Stepwise mutation of a nanobody against a Colwellia PDZ domain-containing protein

The starting design is a 125-residue nanobody (VHH) that sits with its CDR3 loop against a strand and a helix of the target, a PDZ domain-containing protein from an unclassified Colwellia. All structures and binding effects below are model predictions, and experiments might show otherwise.

Target sequence: MQYRKKLVILLFVLFSVNSFAGDKKIKIGVTWDYTASGFFSPEVDELIVNKVIANSPAEKAGLKVGDKVLSLEGCNIPGCPASKVKGYLKSDSGTELHLVIENNKGVVENLMITVG

Starting nanobody: QVQLVESGGGSVQAGGSLRLSCAASGSTLSDYNIGWFRQAPGKEREGVAALRGDDGYTYYANSVKGRFTVSLDNAKNTVYLQMNSLKPEDTALYYCAAADLGLPMSLTPEWYDYWGQGTQVTVSA

This is the structural model for those sequences.
Amino acid sequence: MQYRKKLVILLFVLFSVNSFAGDKKIKIGVTWDYTASGFFSPEVDELIVNKVIANSPAEKAGLKVGDKVLSLEGCNIPGCPASKVKGYLKSDSGTELHLVIENNKGVVENLMITVG
Amino acid sequence: QVQLVESGGGSVQAGGSLRLSCAASGSTLSDYNIGWFRQAPGKEREGVAALRGDDGYTYYANSVKGRFTVSLDNAKNTVYLQMNSLKPEDTALYYCAAADLGLPMSLTPEWYDYWGQGTQVTVSA
Repeated sequence: MQYRKKLVILLFVLFSVNSFAGDKKIKIGVTWDYTASGFFSPEVDELIVNKVIANSPAEKAGLKVGDKVLSLEGCNIPGCPASKVKGYLKSDSGTELHLVIENNKGVVENLMITVG
Repeated sequence: QVQLVESGGGSVQAGGSLRLSCAASGSTLSDYNIGWFRQAPGKEREGVAALRGDDGYTYYANSVKGRFTVSLDNAKNTVYLQMNSLKPEDTALYYCAAADLGLPMSLTPEWYDYWGQGTQVTVSA
């Protein structure tokens, strides 16, 4: 009787945890304010941090709301093609992304995000 | 992966209204940027409206601003496009698309990885 109750509870917990925890990972943990130019091959003009998700790779790297990305993997902004920025932002887990940012005080910083 | 299925297209007279639905499965739309796009015959696919799933921020193409409204129903995992004051130039195949929140929210199709098959909207003069 006691083992049946424990088994049923364990089964529901395992399904819930597997369904909830295992299929979604926060790769970087920001949302962006963004502008671009060009019609067919857009280039990024501004890429600015809108939100940083708590306990994310971006937060751990020290990225703050309002930080302006000046370079992503050596691709300068403004000017970096949107397709390149997309490729970097979709990097595999464990990739170290090197950013150069300008913070809201105008200070340029080098940051490294390890993709989650 | 998220799968998207549009519905609600049809034929309507100019000045009429339609509501498109985009039902999602496989993932929760609140984890995505969602965009509505349209393509008329012989034209490039263009962004109509976008919604950031986590906070509900919306953006509209100038050609539809004030007439179209995008909204998200989290309980139904469905995005809607309410289209009012329809014009013949709104005639197109309408697509729903999704991109991970970590990508910029945009009316540019390049950013979106997941696409529905589209629903036809036809507006008669």

Numbering is sequential along each chain and follows no antibody scheme. In CDR3, Gly102, Pro104 and Ser106 meet the target strand at Trp32 and Tyr34. Leu103, Glu110 and Asp113 meet the helix around target Lys86 and Lys90, and Trp111 touches both strand and helix. In CDR2, Arg52 rests on target Thr31, while Asp54 and Asp55 pair with target Lys51. CDR1 Asp31 pairs with target Lys24. Each step mutates the current lead, initially this design, and is compared with it.

Step 1. The mutation p.Pro104Ile replaces a CDR3 proline that lies against target Trp32 and Tyr34. Predicted binding is reduced, and the lead stands. Isoleucine keeps both contacts and reaches target Leu47, but binder Trp111 loses its packing against Tyr34 and binder Asp31 loses its salt bridge. The proline ring may hold the loop in a shape that matters more than added hydrophobic contact.

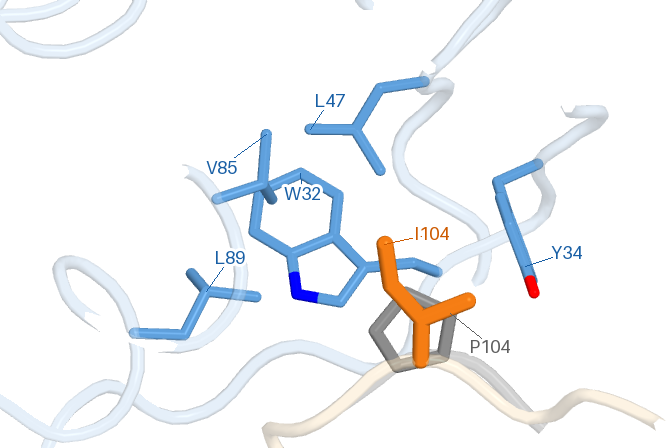
Close-up of p.Pro104Ile with target Trp32, Tyr34 and Leu47, showing the old side chain in gray, the new one in orange and target residues in blue. Each close-up shows one of several predicted models, with close polar atoms joined by dashes; the discussion ignores those that don't recur across predictions.

Step 2. In CDR1, p.Asp31Asn removes the charge that pairs with target Lys24. Predicted binding is essentially unchanged, so the mutation is not kept. Asparagine only grazes Lys24, while binder Glu44, Thr108 and Trp111 gain contacts with target Phe40, Pro42 and Val44, respectively. The salt bridge appears dispensable, although these gains may mask its loss.

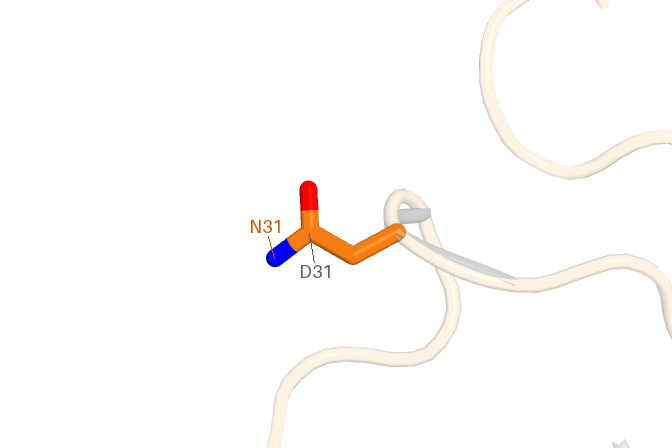
Close-up of p.Asp31Asn, with the old binder laid onto the new pose and no target residue near enough to draw.

Step 3. The mutation p.Tyr57Asp changes a CDR2 residue with no consistent target contact. The variant outperforms the lead in silico and replaces it. Asp57 also stays clear of the target, but binder Arg52 gains a hydrogen bond to the backbone of target Trp32, and binder Glu110 settles against target Ser83. The benefit is probably indirect, perhaps through the positioning of Arg52.

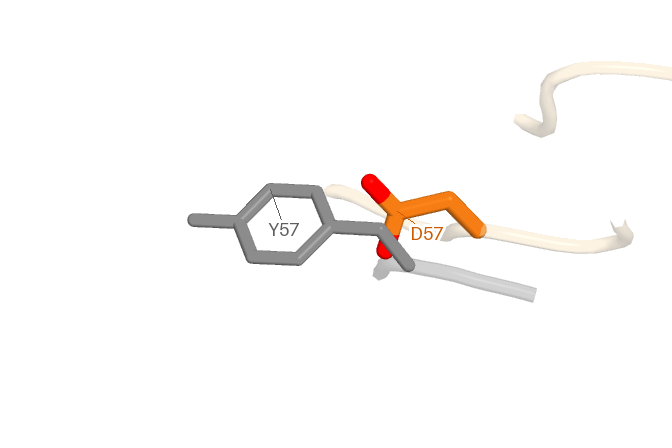
Close-up of p.Tyr57Asp, with no target residue close enough to be drawn.

Step 4. Binder Gly102 makes a backbone hydrogen bond to target Trp32, and p.Gly102Ser gives it a small side chain. Predicted affinity is lower, and glycine stays. Serine preserves that bond and touches target Ile28, but the bond from binder Arg52 to Trp32 disappears. Even a small side chain may shift the way the loop lies along the strand.

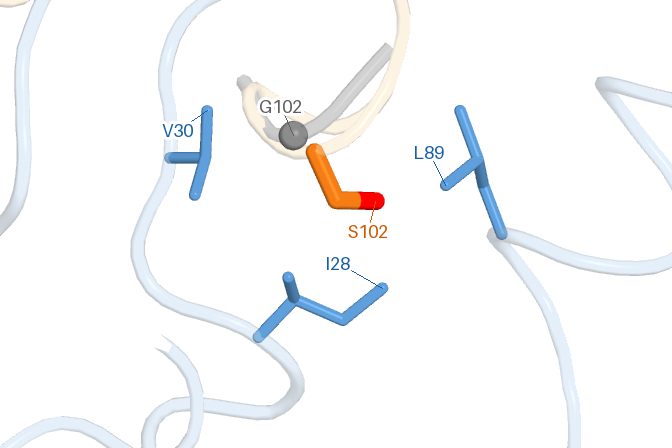
Close-up of p.Gly102Ser with target Ile28, Val30 and Leu89.

Step 5. The mutation p.Met105Val shortens a CDR3 side chain that only brushes target Tyr34. Predicted affinity is about the same, and the lead is retained. Valine makes marginal contact with target Trp32 and Tyr34, suggesting that neither side chain contributes much here.

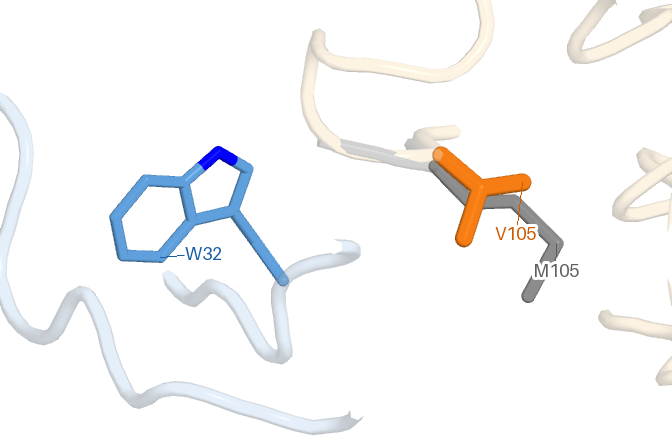
Close-up of p.Met105Val with target Trp32.

Step 6. Next, p.Ser106Ala removes the hydroxyl from a CDR3 residue resting on target Tyr34. The variant performs on a par with the lead in silico and is set aside. Alanine keeps the contact, and binder Glu110 gains a hydrogen bond to the backbone of target Ser83. A small side chain seems sufficient, with or without the hydroxyl.

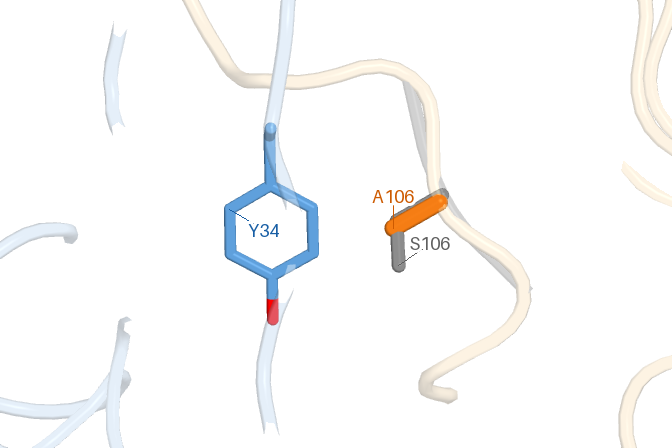
Close-up of p.Ser106Ala with target Tyr34.

Step 7. Binder Asp113 forms salt bridges with target Lys86 and Lys90, and p.Asp113Pro replaces it with proline. This is predicted to destabilize the complex severely and is rejected. No reliable binding arrangement emerges, so new contacts cannot be assigned. Proline removes the negative charge facing the lysines and constrains the backbone, and either could contribute.

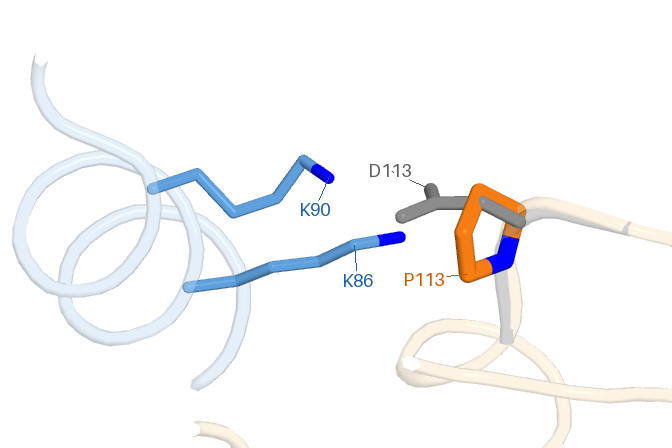
Close-up of p.Asp113Pro with target Lys86 and Lys90, the variant laid onto the earlier design's pose.

Step 8. The mutation p.Leu103Glu introduces an acid where leucine nestles against target Lys86, Leu89 and Lys90. The variant is a far poorer predicted binder and is dropped. Its placement on the target is uncertain. Despite the nearby positive charges, the site probably favors a nonpolar group against Leu89 and the hydrocarbon stems of the lysines, where burying a carboxylate would be costly.

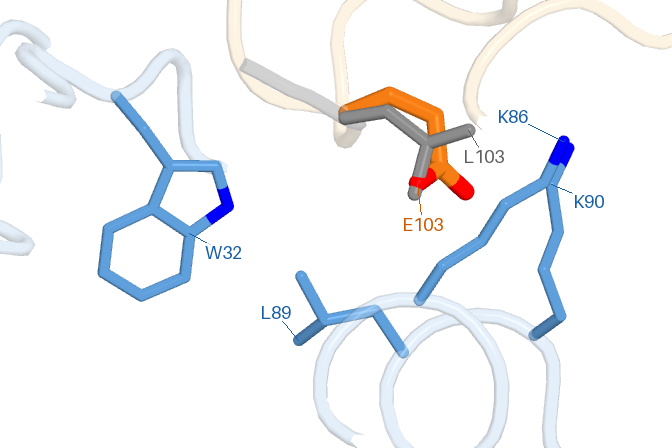
Close-up of p.Leu103Glu with target Trp32, Lys86, Leu89 and Lys90.

Step 9. With p.Asp113Glu, the binder acid that bridges target Lys86 and Lys90 grows by one methylene group. Predicted binding is reduced, and aspartate is retained. Glutamate pairs with Lys90 but no longer with Lys86. Together with the larger loss for proline, this suggests that charge helps and that the shorter side chain positions it best.

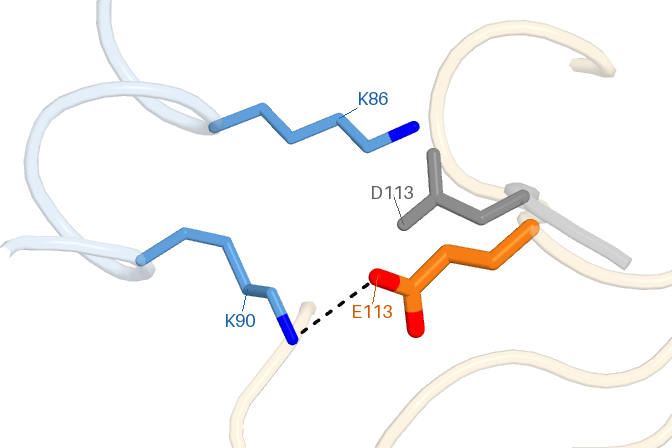
Close-up of p.Asp113Glu with target Lys86 and Lys90.

Step 10. The mutation p.Asp100Gln neutralizes a CDR3 residue in glancing contact with target Lys90. Predicted binding is effectively unchanged, and the lead stays. Glutamine only skims target Leu89 and Lys90. An acid that is near a lysine without pairing with it appears to add little.

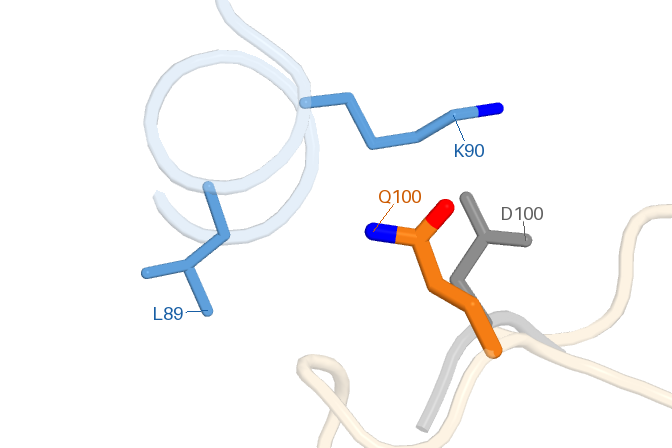
Close-up of p.Asp100Gln with target Leu89 and Lys90.

Step 11. In CDR3, p.Thr108Asp alters a residue that lies against target Pro42 in the current lead. The mutation is predicted to stabilize the complex and is carried forward. Aspartate keeps the Pro42 contact and adds a hydrogen bond to target Tyr34. A carboxylate is a good acceptor for a tyrosine hydroxyl, which plausibly explains the gain.

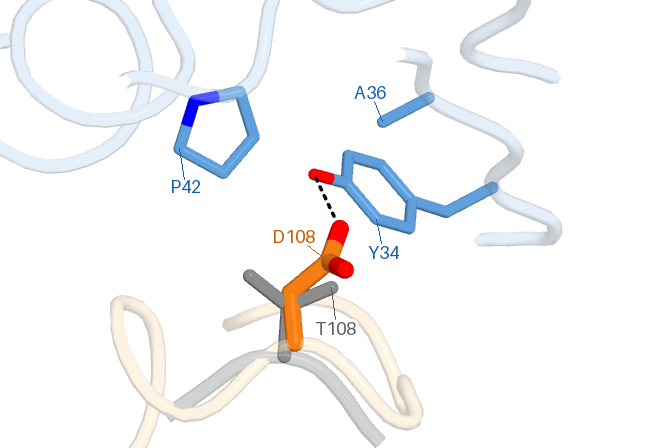
Close-up of p.Thr108Asp with target Tyr34, Ala36 and Pro42.

Step 12. The mutation p.Arg52Lys exchanges one basic residue for another in CDR2. In the current lead, the arginine rests on target Thr31, hydrogen bonds to the Trp32 backbone and forms a salt bridge with Asp33. Predicted affinity is much lower, so arginine stays. Lysine retains only a faint contact with Thr31. Binder Asp108 also loses target Tyr34 and Pro42, and framework Glu44 loses target Phe40. Charge alone seems insufficient, probably because the broad guanidinium group of arginine can engage backbone and acid together.

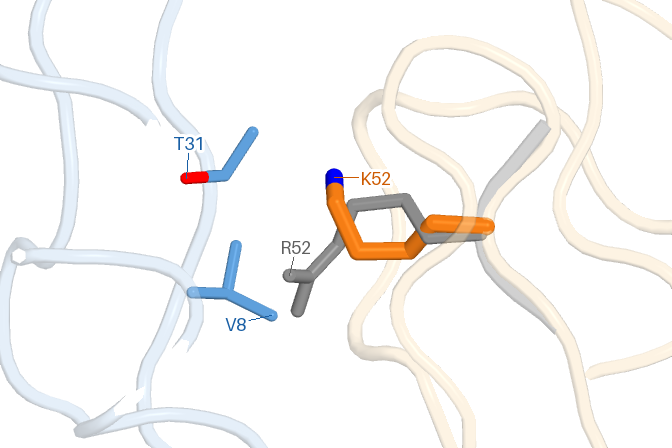
Close-up of p.Arg52Lys with target Val8 and Thr31, the old binder laid onto the new pose.

Step 13. Binder Tyr59, in CDR2, has no lasting contact with the target, and p.Tyr59Val makes it smaller. The variant is a better predicted binder and becomes the current lead. Valine makes no lasting contact either, so the contacts do not explain the gain.

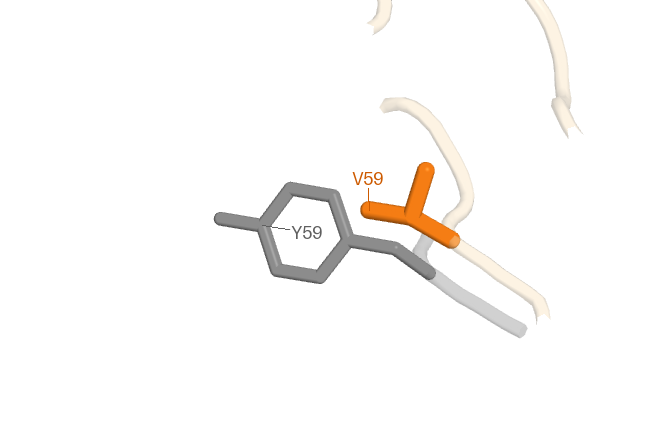
Close-up of p.Tyr59Val, with no target residue within drawing range.

Step 14. The mutation p.Asp55Arg reverses the charge of a CDR2 residue that pairs with target Lys51. The variant underperforms by a wide margin in silico and is discarded. It cannot be placed on the target with confidence. A likely cause is that a bulky positive side chain now faces the lysine, turning attraction into repulsion.

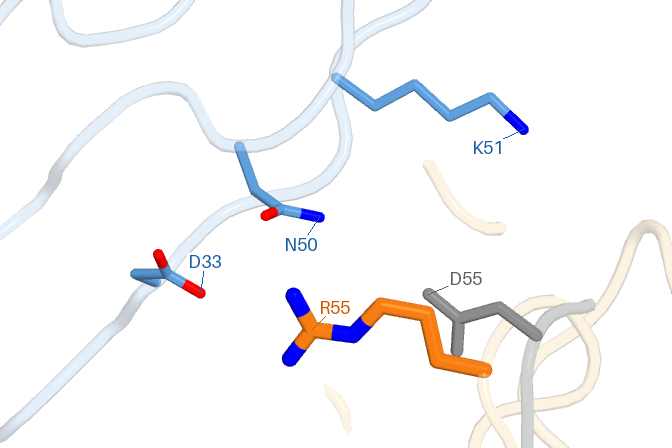
Close-up of p.Asp55Arg with target Asp33, Asn50 and Lys51.

Step 15. The mutation p.Gly102Lys puts a long, charged side chain on the binder residue whose backbone bonds to target Trp32. Predicted binding is sharply reduced, and the lead is kept. No dependable pose is found. Since serine also lowers predicted affinity, though less, the position probably has little room for a side chain or needs the backbone freedom of glycine.

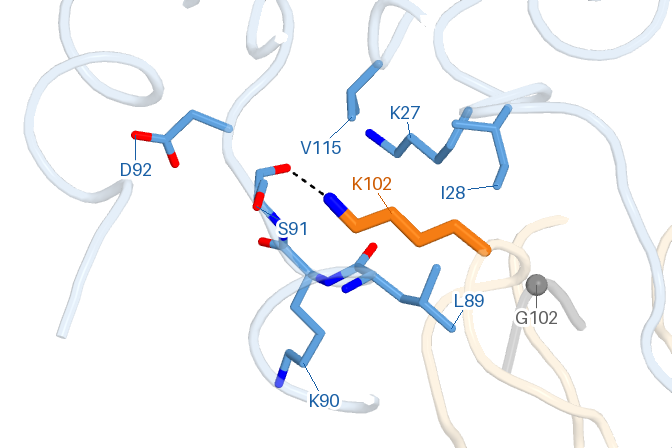
Close-up of p.Gly102Lys with target residues including Lys27, Ile28, Leu89 and Lys90.

Step 16. In CDR3, p.Leu107Arg replaces a hydrophobic residue that makes no persistent target contact. Predicted affinity is higher, and the variant takes over as the current lead. Arginine likewise stays off the target. A polar residue may suit an exposed part of the loop, but the contacts offer no explanation.

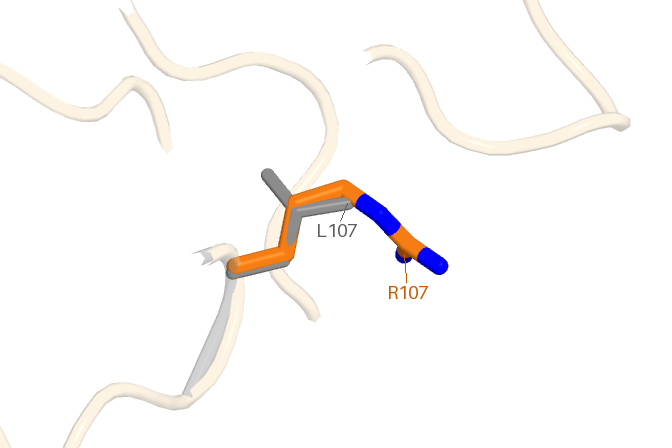
Close-up of p.Leu107Arg, with no target residue near enough to be shown.

Step 17. The mutation p.Arg52Trp places an aromatic ring where the binder arginine bonds to the backbone of target Trp32 and pairs with Asp33. It is predicted to destabilize the complex strongly and is not adopted. The binding arrangement becomes uncertain. Tryptophan cannot form the salt bridge, and with lysine also faring poorly, the site appears to need both the charge and the shape of arginine.

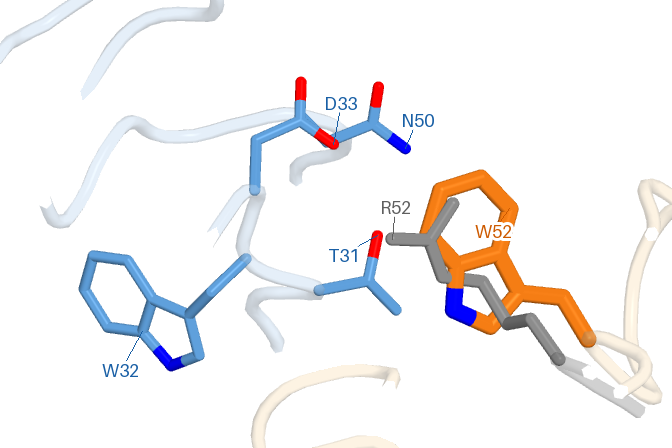
Close-up of p.Arg52Trp with target Thr31, Trp32, Asp33 and Asn50.

Step 18. Binder Trp111 hydrogen bonds to target Tyr34 and fits against Tyr34, Ala82, Val85 and Lys86, and p.Trp111Arg replaces it with arginine. The variant is a much poorer predicted binder, and the lead stands. No trustworthy pose results. Arginine probably cannot fill this largely nonpolar site as the indole ring does, and it would bring positive charge close to Lys86.

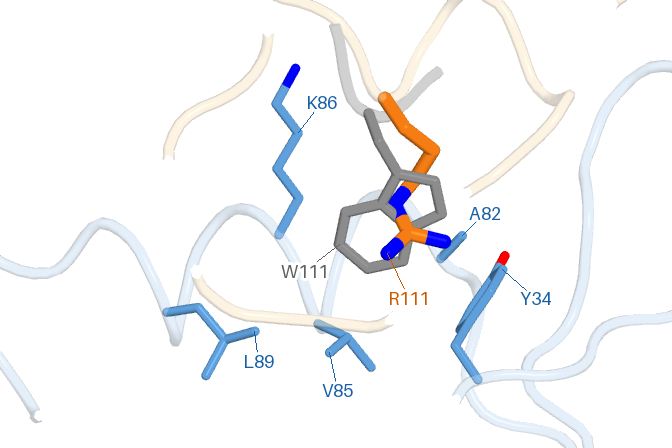
Close-up of p.Trp111Arg with target Tyr34, Ala82, Val85, Lys86 and Leu89, the variant laid onto the earlier design's pose.

The best design overall is the lead from step 16, which carries p.Tyr57Asp + p.Tyr59Val + p.Leu107Arg + p.Thr108Asp. Its predicted binding is far better than that of the starting design, and its interface is modelled with confidence.

Final nanobody: QVQLVESGGGSVQAGGSLRLSCAASGSTLSDYNIGWFRQAPGKEREGVAALRGDDGDTVYANSVKGRFTVSLDNAKNTVYLQMNSLKPEDTALYYCAAADLGLPMSRDPEWYDYWGQGTQVTVSA

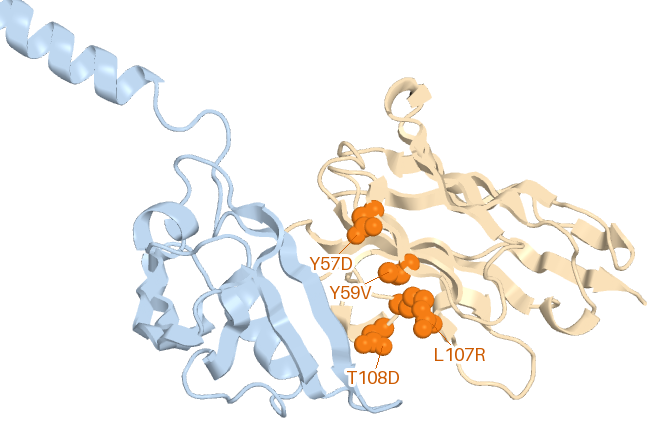
The whole final complex, with the target in pale blue, the binder in pale orange and side chains that differ from the start as orange spheres.

The predictions favor a binder whose CDR3 spans the target's Trp32 to Tyr34 strand and its Ala82 to Lys90 helix. On the helix side, they favor a large aromatic at binder position 111, a nonpolar leucine at 103 and a short acid at 113 that reaches both target lysines. Along the strand, they favor glycine at binder position 102, proline at 104, aspartate at 108 to bond with target Tyr34, and arginine at 52 to engage target Trp32 and Asp33. Acidic CDR2 residues suit target Lys51, although in the final model only Asp54 keeps that salt bridge.

Binder positions 31, 100, 105 and 106 tolerate the substitutions tried. Asp57, Val59 and Arg107 improve predicted binding without steady target contact, so they offer no clear rule about the target's surface. The changes to avoid, according to the predictions, are a side chain at binder position 102, charge at the packing positions 103 and 111, and a positive residue at 55. Even conservative swaps, such as lysine for Arg52 or glutamate for Asp113, lower predicted affinity.